# Predicted effects of antibody mutations on binding to TadD

The target was the Flp pilus assembly protein TadD from *Sphingomonas pseudosanguinis*, possibly a single domain of it.

Target sequence, whose residues appear below without a chain label: MIRLEKDWPRMLAICTRAQEDAGIAEPGIKSVQQGAALRCQGYALIELHRYDEAEARYRAALALDPKDAKAQNELRYISEQRAKAKEGSPTS

Starting Fv, with heavy (HC) and light (LC) chains each numbered sequentially: VH: EVQLQESGPGLVQPSQSLSITCTVSGFSIRYNFVHWVRQSPGKGLEWLGVILVEDRTNYNAAFISRLSISKDNSKSQVFFKMNSLQTNDTAIYFCVRLNLHREPVVYWGQGTLVTVSA VL: DVLMTQTPLSLPVSLGDQASISCRSSQTLLGDGIFDELEWYLQKPGQSPKLLIYKASNRASGVPDRFSGSGSGTDFTLKISRVEAADLGVYYCFQSVQSPYTFGGGTKLEIK

All structures and effects on binding came from computational prediction, not laboratory measurement.

## Design 1

Per the model, HC Asn32→Ile, HC Asn99→Asp and LC Phe35→Pro together probably lowered affinity greatly, and were discarded. Both asparagines had lain near target Arg76, and LC Phe35 against Tyr43. The variant could not be placed reliably, and no single mutation could be blamed.

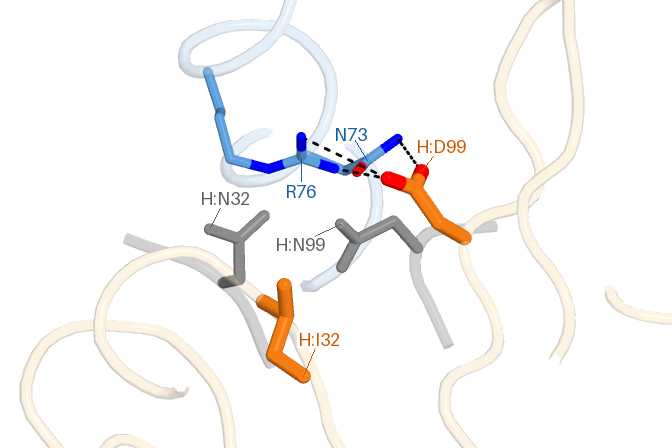
HC Asn99→Asp and HC Asn32→Ile near Asn73 and Arg76, with old side chains gray, new ones orange and target residues blue. Only one of the repeated predictions is pictured each time, with dashes for its possible hydrogen bonds; the text counts only contacts that most of the models share.

## Design 2

LC Leu30→Phe, LC Asp36→Glu and LC Lys55→Asp were evaluated together, and the prediction was neutral. LC residue 30 shifted from Met1 to Arg3, with which LC Glu36 formed a salt bridge, while the hydrogen bond from LC Lys55 to Tyr43 disappeared. Gains and losses may have cancelled, and the starting design was retained.

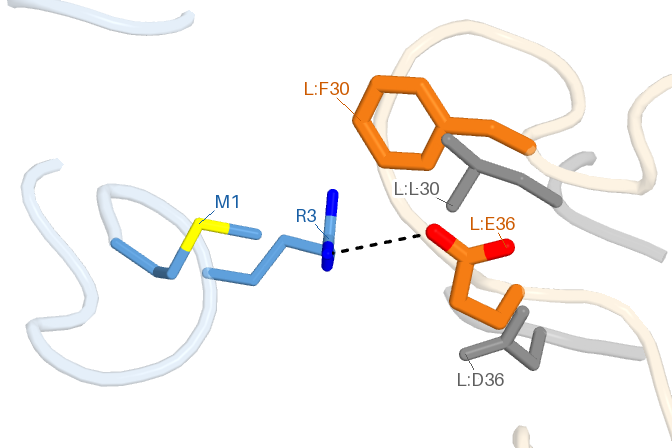
LC Leu30→Phe and LC Asp36→Glu with target Met1 and Arg3.

## Design 3

Bearing HC His101→Phe, HC Arg102→Gly and LC Phe35→Tyr, the antibody was predicted to bind far less strongly, and the set was dropped. No dependable pose emerged. In CDR-H3, HC Arg102 had bridged to Glu47 and Glu74 and rested against Tyr43, Ile46 and Tyr77. Glycine could do none of this, a plausible but unisolated cause.

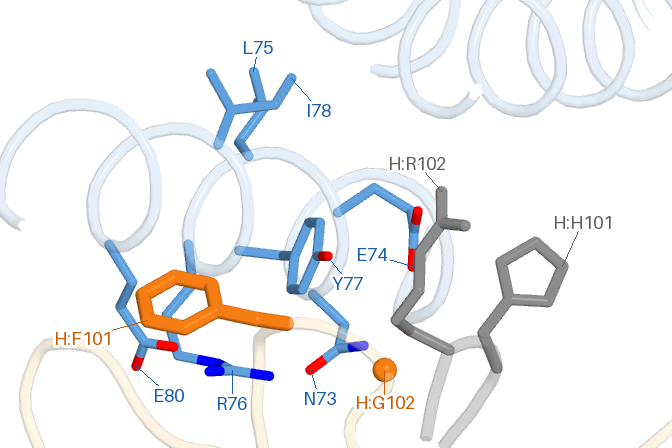
HC His101→Phe and HC Arg102→Gly, overlaid on the earlier pose near Glu74 and Tyr77.

## Design 4

Predicted affinity following HC Phe33→Arg fell sharply below that of the best design so far, which was retained. The CDR-H1 ring had lain against Ala69, Gln72 and Asn73, whereas the variant had no convincing placement. A long, charged side chain probably suited this uncharged patch poorly.

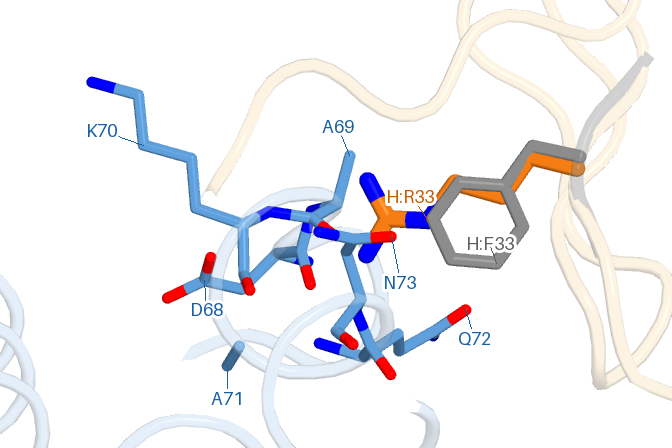
HC Phe33→Arg, overlaid on the earlier pose near Ala69, Gln72 and Asn73.

## Design 5

According to the model, LC Asp32→Met, LC Asp36→Ile and LC Tyr101→Leu probably weakened binding greatly, and none was kept. The resulting pose was uncertain. Of the original residues, only LC Asp32 had engaged the target substantially, so losing its salt bridge to Arg39 may have contributed.

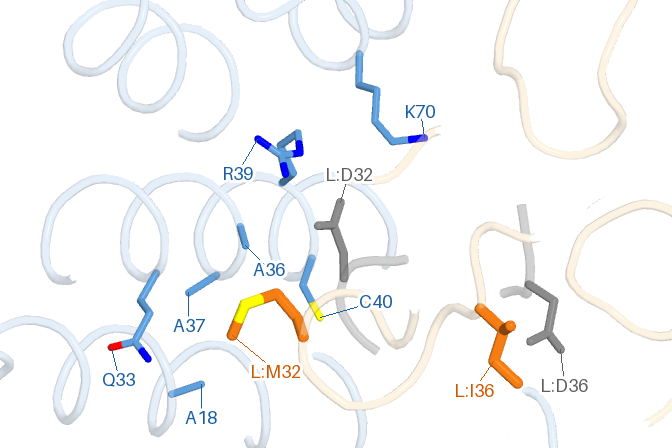
LC Asp32→Met and LC Asp36→Ile near Ala36, Arg39 and Cys40.

## Design 6

HC Asn32→Tyr was assessed, and the prediction was favorable, making this the best design so far. Asparagine had only grazed Arg76, whereas tyrosine lay against it and hydrogen-bonded to Arg76 and Glu80. HC Glu103 also gained a salt bridge to Arg76. The ring's reach and flat face probably suited the exposed arginine.

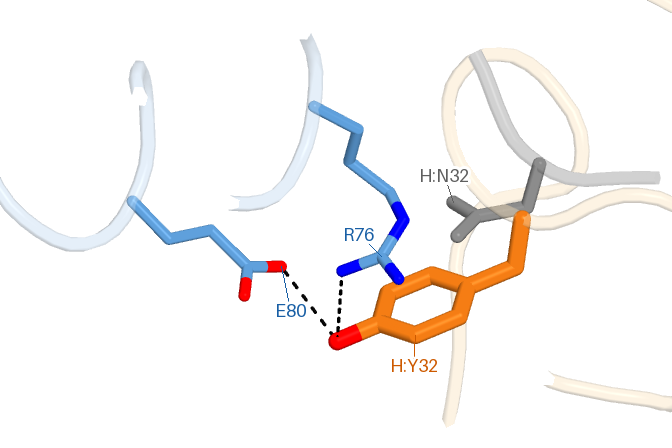
HC Asn32→Tyr with target Arg76 and Glu80.

## Design 7

With HC Tyr31→Asp, LC Ile34→Ser and LC Phe35→Leu, the antibody was expected to bind less strongly, so the set was rejected. HC residue 31 largely withdrew from Arg76, and LC residue 34 left Cys40 and Tyr43, although LC Leu35 still touched Tyr43. The smaller side chains together probably covered the target less well.

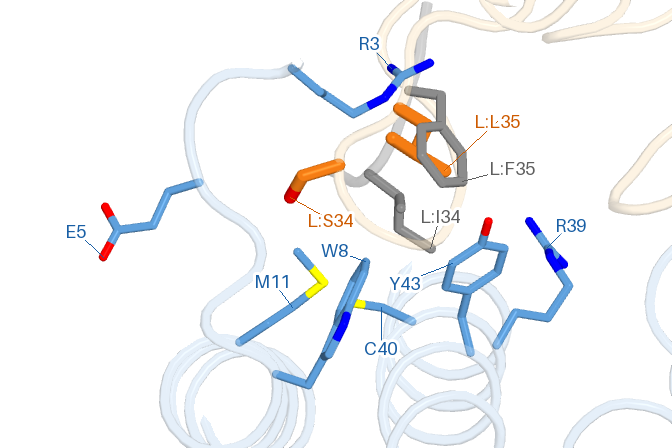
LC Ile34→Ser and LC Phe35→Leu near Met11, Cys40 and Tyr43.

## Design 8

Computed affinity following LC Ile34→Arg decreased relative to the best design so far, and isoleucine stayed. Arginine lay against Met11 instead of Cys40 and Tyr43, and neighboring LC Asp32 lost contact with Ala36. This CDR-L1 position appeared to prefer a compact hydrophobic group.

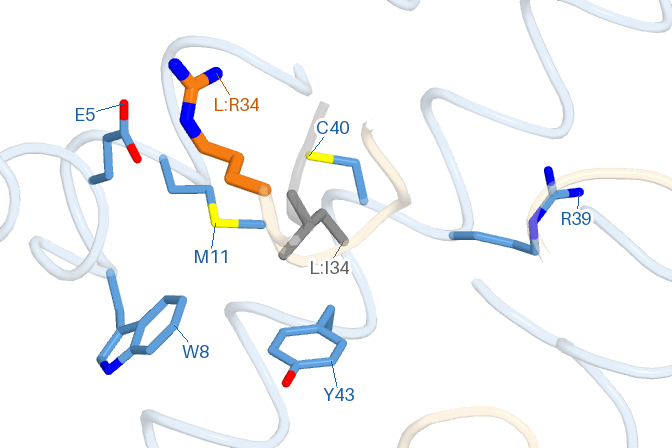
LC Ile34→Arg near Met11, Cys40 and Tyr43.

## Design 9

Per the model, LC Glu37→Gln probably left affinity about the same, and it was not adopted. The salt bridge to Lys70 became a hydrogen bond, suggesting that a neutral polar partner sufficed for this lysine.

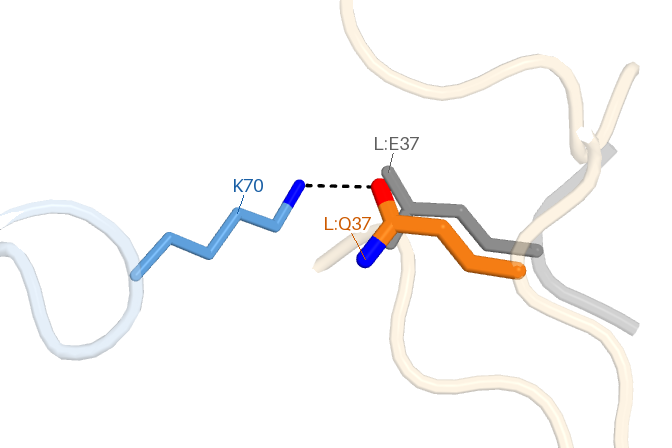
LC Glu37→Gln with target Lys70.

## Design 10

HC Arg56→Val was evaluated, and the predicted effect was neutral, so it was not carried forward. Contact moved from Pro66 to Lys67 within the same target loop. This CDR-H2 position apparently did not need a positive charge.

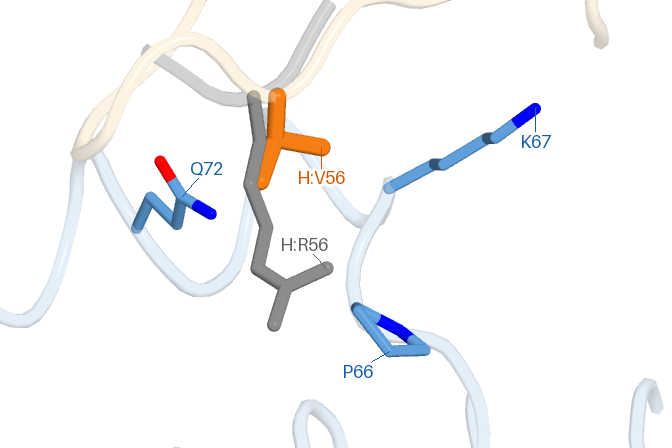
HC Arg56→Val near Pro66 and Lys67.

## Design 11

Bearing HC His101→Tyr, the antibody was predicted to bind more strongly, and it became the best design so far. Histidine had touched only Lys70, while tyrosine also reached Tyr43 and Glu74. The larger ring probably filled the space between these helical residues better, outweighing the loss of backbone hydrogen bonds to Asn73 and Lys70.

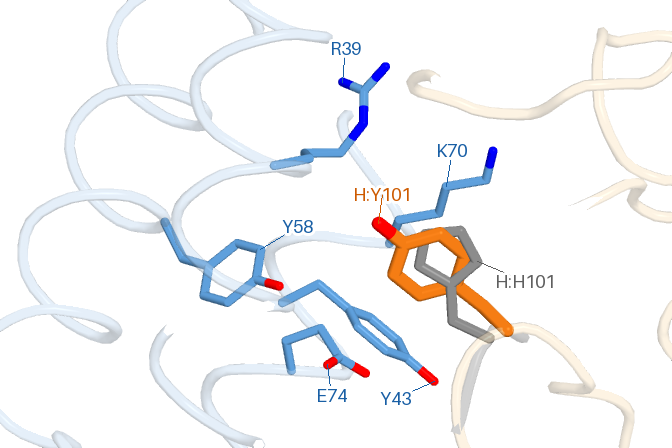
HC His101→Tyr near Tyr43, Lys70 and Glu74.

## Design 12

Modelled affinity after LC Asp32→Ser decreased against the best design so far, and aspartate was retained. Serine touched Cys40 but gave up the contact with Ala36 and the salt bridge to Arg39. As with methionine in design 5, removing the negative charge was the likely cost.

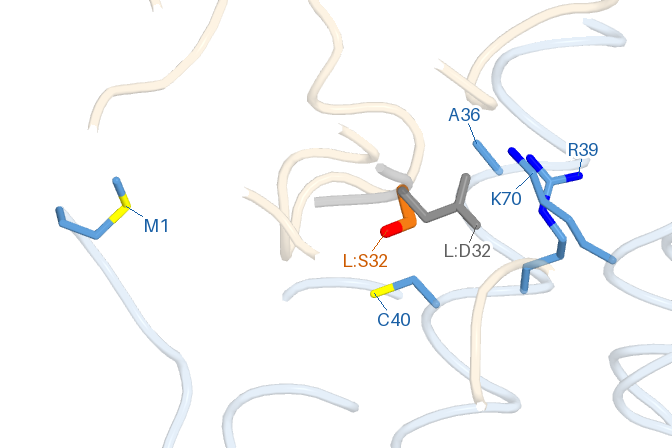
LC Asp32→Ser near Ala36, Arg39 and Cys40.

## Design 13

In the model, LC Phe35→Leu probably lowered affinity greatly, and it was discarded. Leucine still lay against Tyr43 and even reached Met11, so the contacts did not explain the size of the loss. The ring may have fitted Tyr43 better or supported the shape of CDR-L1.

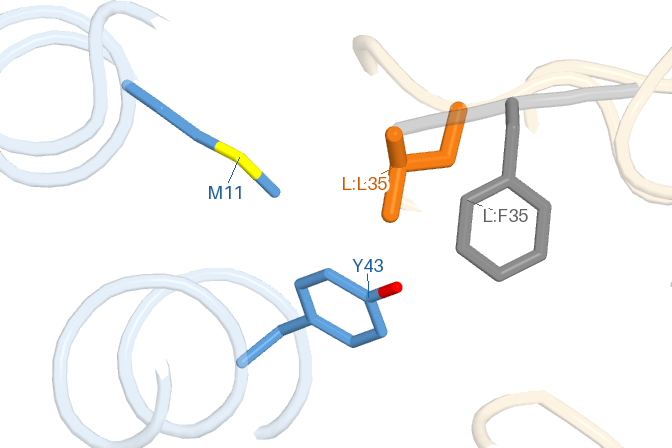
LC Phe35→Leu with target Met11 and Tyr43.

## Design 14

HC Tyr31→Thr, HC Phe33→Leu and HC Arg56→Ile were assessed together, and the prediction was favorable, giving a new best design so far. HC Thr31 stayed against Arg76, HC Leu33 kept only Ala69, and HC Ile56 spanned Pro66 and Lys67. The backbones of LC Ser96 and LC Val97 gained hydrogen bonds to Lys70. Smaller side chains may have let the antibody settle better, but no mutation could be credited alone.

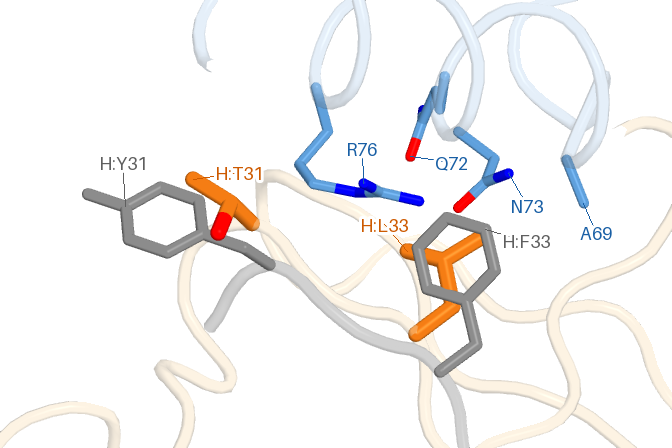
HC Phe33→Leu and HC Tyr31→Thr near Ala69, Gln72, Asn73 and Arg76.

## Design 15

Carrying HC Asn99→Asp, the antibody was expected to bind about as strongly, and asparagine stayed. Aspartate turned a marginal contact with Arg76 into a salt bridge, but HC Glu103 lost its own bridge to that residue. The arginine seemingly just exchanged partners.

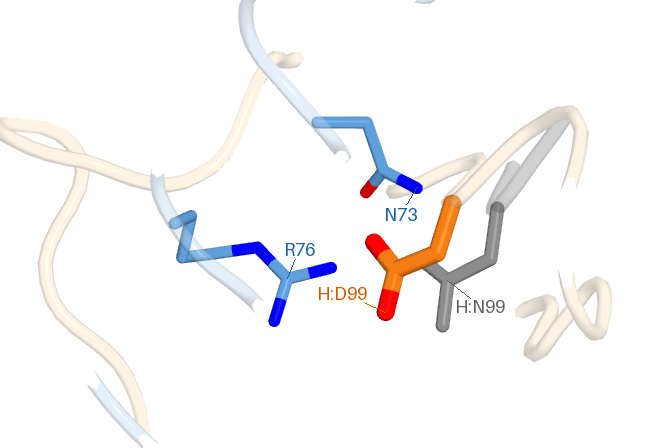
HC Asn99→Asp with target Asn73 and Arg76.

## Design 16

Predicted affinity following HC Leu33→Pro, HC Tyr101→His and HC Arg102→His fell below that of the best design so far, which stood. HC Pro33 lost Ala69, HC His101 kept only Tyr43, and HC His102 made hydrogen bonds in place of the salt bridges to Glu47 and Glu74. Each loss could have contributed, and design 11 had already favored tyrosine over histidine.

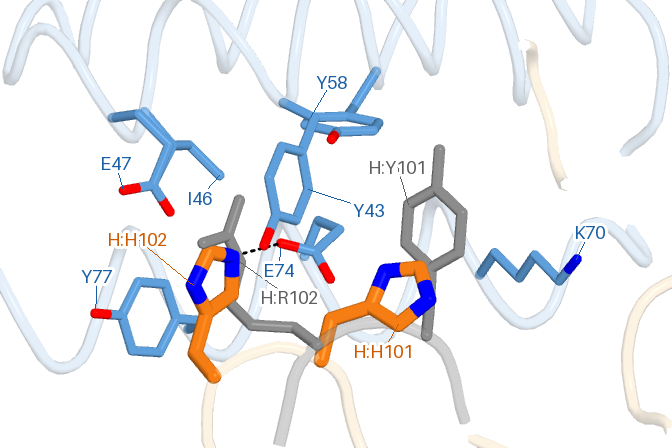
HC Arg102→His and HC Tyr101→His near Tyr43, Glu47, Lys70 and Glu74.

## Design 17

Per the model, HC Tyr32→Phe, HC Ile56→Leu and HC Asn99→Glu probably changed affinity little, and were not kept. HC Phe32 lost the hydrogen bonds but stayed against Arg76, and HC Leu56 retained only Pro66. HC Glu99 hydrogen-bonded to Asn73 but approached the like-charged Glu74. The ring at HC position 32 may have mattered more than its hydroxyl, though compensation was possible.

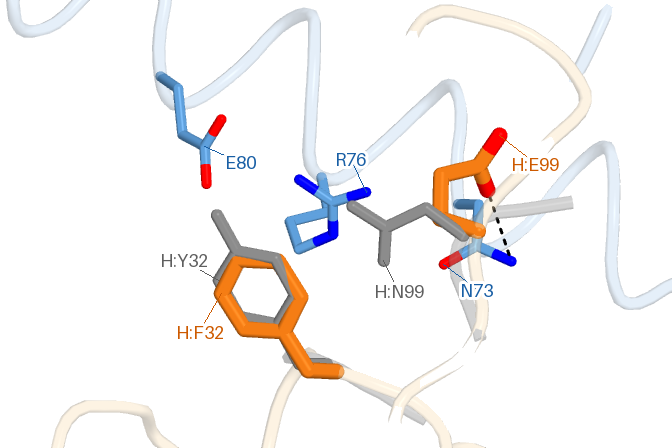
HC Tyr32→Phe and HC Asn99→Glu near Asn73, Arg76 and Glu80.

## Design 18

HC Asn58→Asp was evaluated, and the prediction was neutral, so it was not adopted. Both side chains rested against Lys67, and the added charge produced no salt bridge.

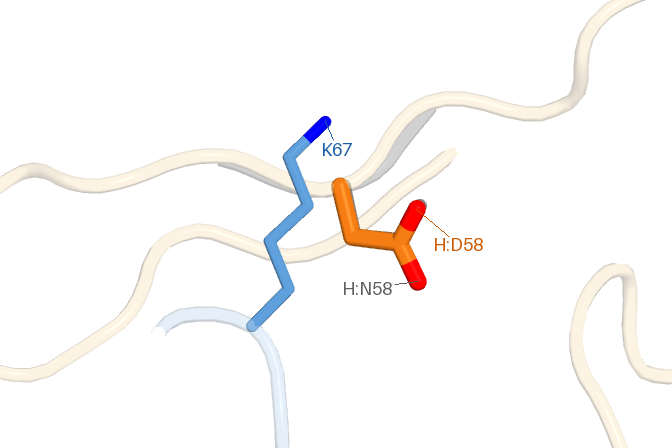
HC Asn58→Asp with target Lys67.

## What the predictions favored

Design 14 was the best overall, with a confidently modelled interface and predicted binding far stronger than at the start. It carried HC Tyr31→Thr, HC Asn32→Tyr, HC Phe33→Leu, HC Arg56→Ile and HC His101→Tyr.

Final sequence: VH: EVQLQESGPGLVQPSQSLSITCTVSGFSIRTYLVHWVRQSPGKGLEWLGVILVEDITNYNAAFISRLSISKDNSKSQVFFKMNSLQTNDTAIYFCVRLNLYREPVVYWGQGTLVTVSA VL: DVLMTQTPLSLPVSLGDQASISCRSSQTLLGDGIFDELEWYLQKPGQSPKLLIYKASNRASGVPDRFSGSGSGTDFTLKISRVEAADLGVYYCFQSVQSPYTFGGGTKLEIK

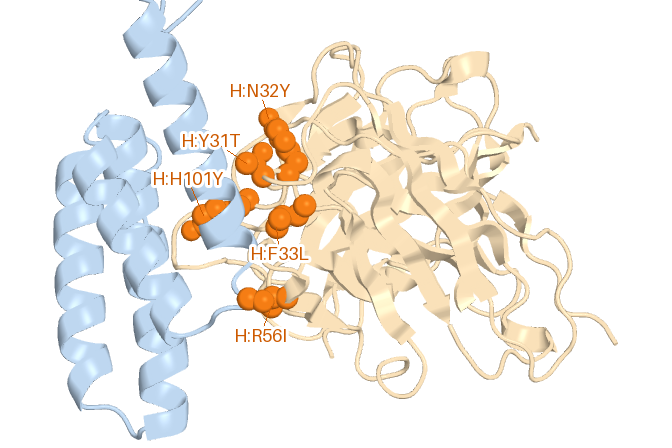
The final complex, with the target pale blue, the antibody pale orange and side chains differing from the start as orange spheres.

The predictions favored aromatic rings against the target's helices: tyrosine at HC 32 for Arg76, tyrosine at HC 101 for Tyr43, Lys70 and Glu74, and phenylalanine at LC 35 for Tyr43. They also favored LC Asp32 opposite Arg39 and, on evidence from combined mutations only, HC Arg102 opposite Glu47 and Glu74. Hydrophobic side chains suited LC 34, beside Cys40 and Tyr43, and HC 33, beside Ala69.

HC 56, 58 and 99 and LC 37 were more tolerant, and extra salt bridges brought no clear predicted gain. The changes to avoid were arginine at HC 33 or LC 34, loss of the charge at LC 32, and replacement of the LC 35 ring with leucine.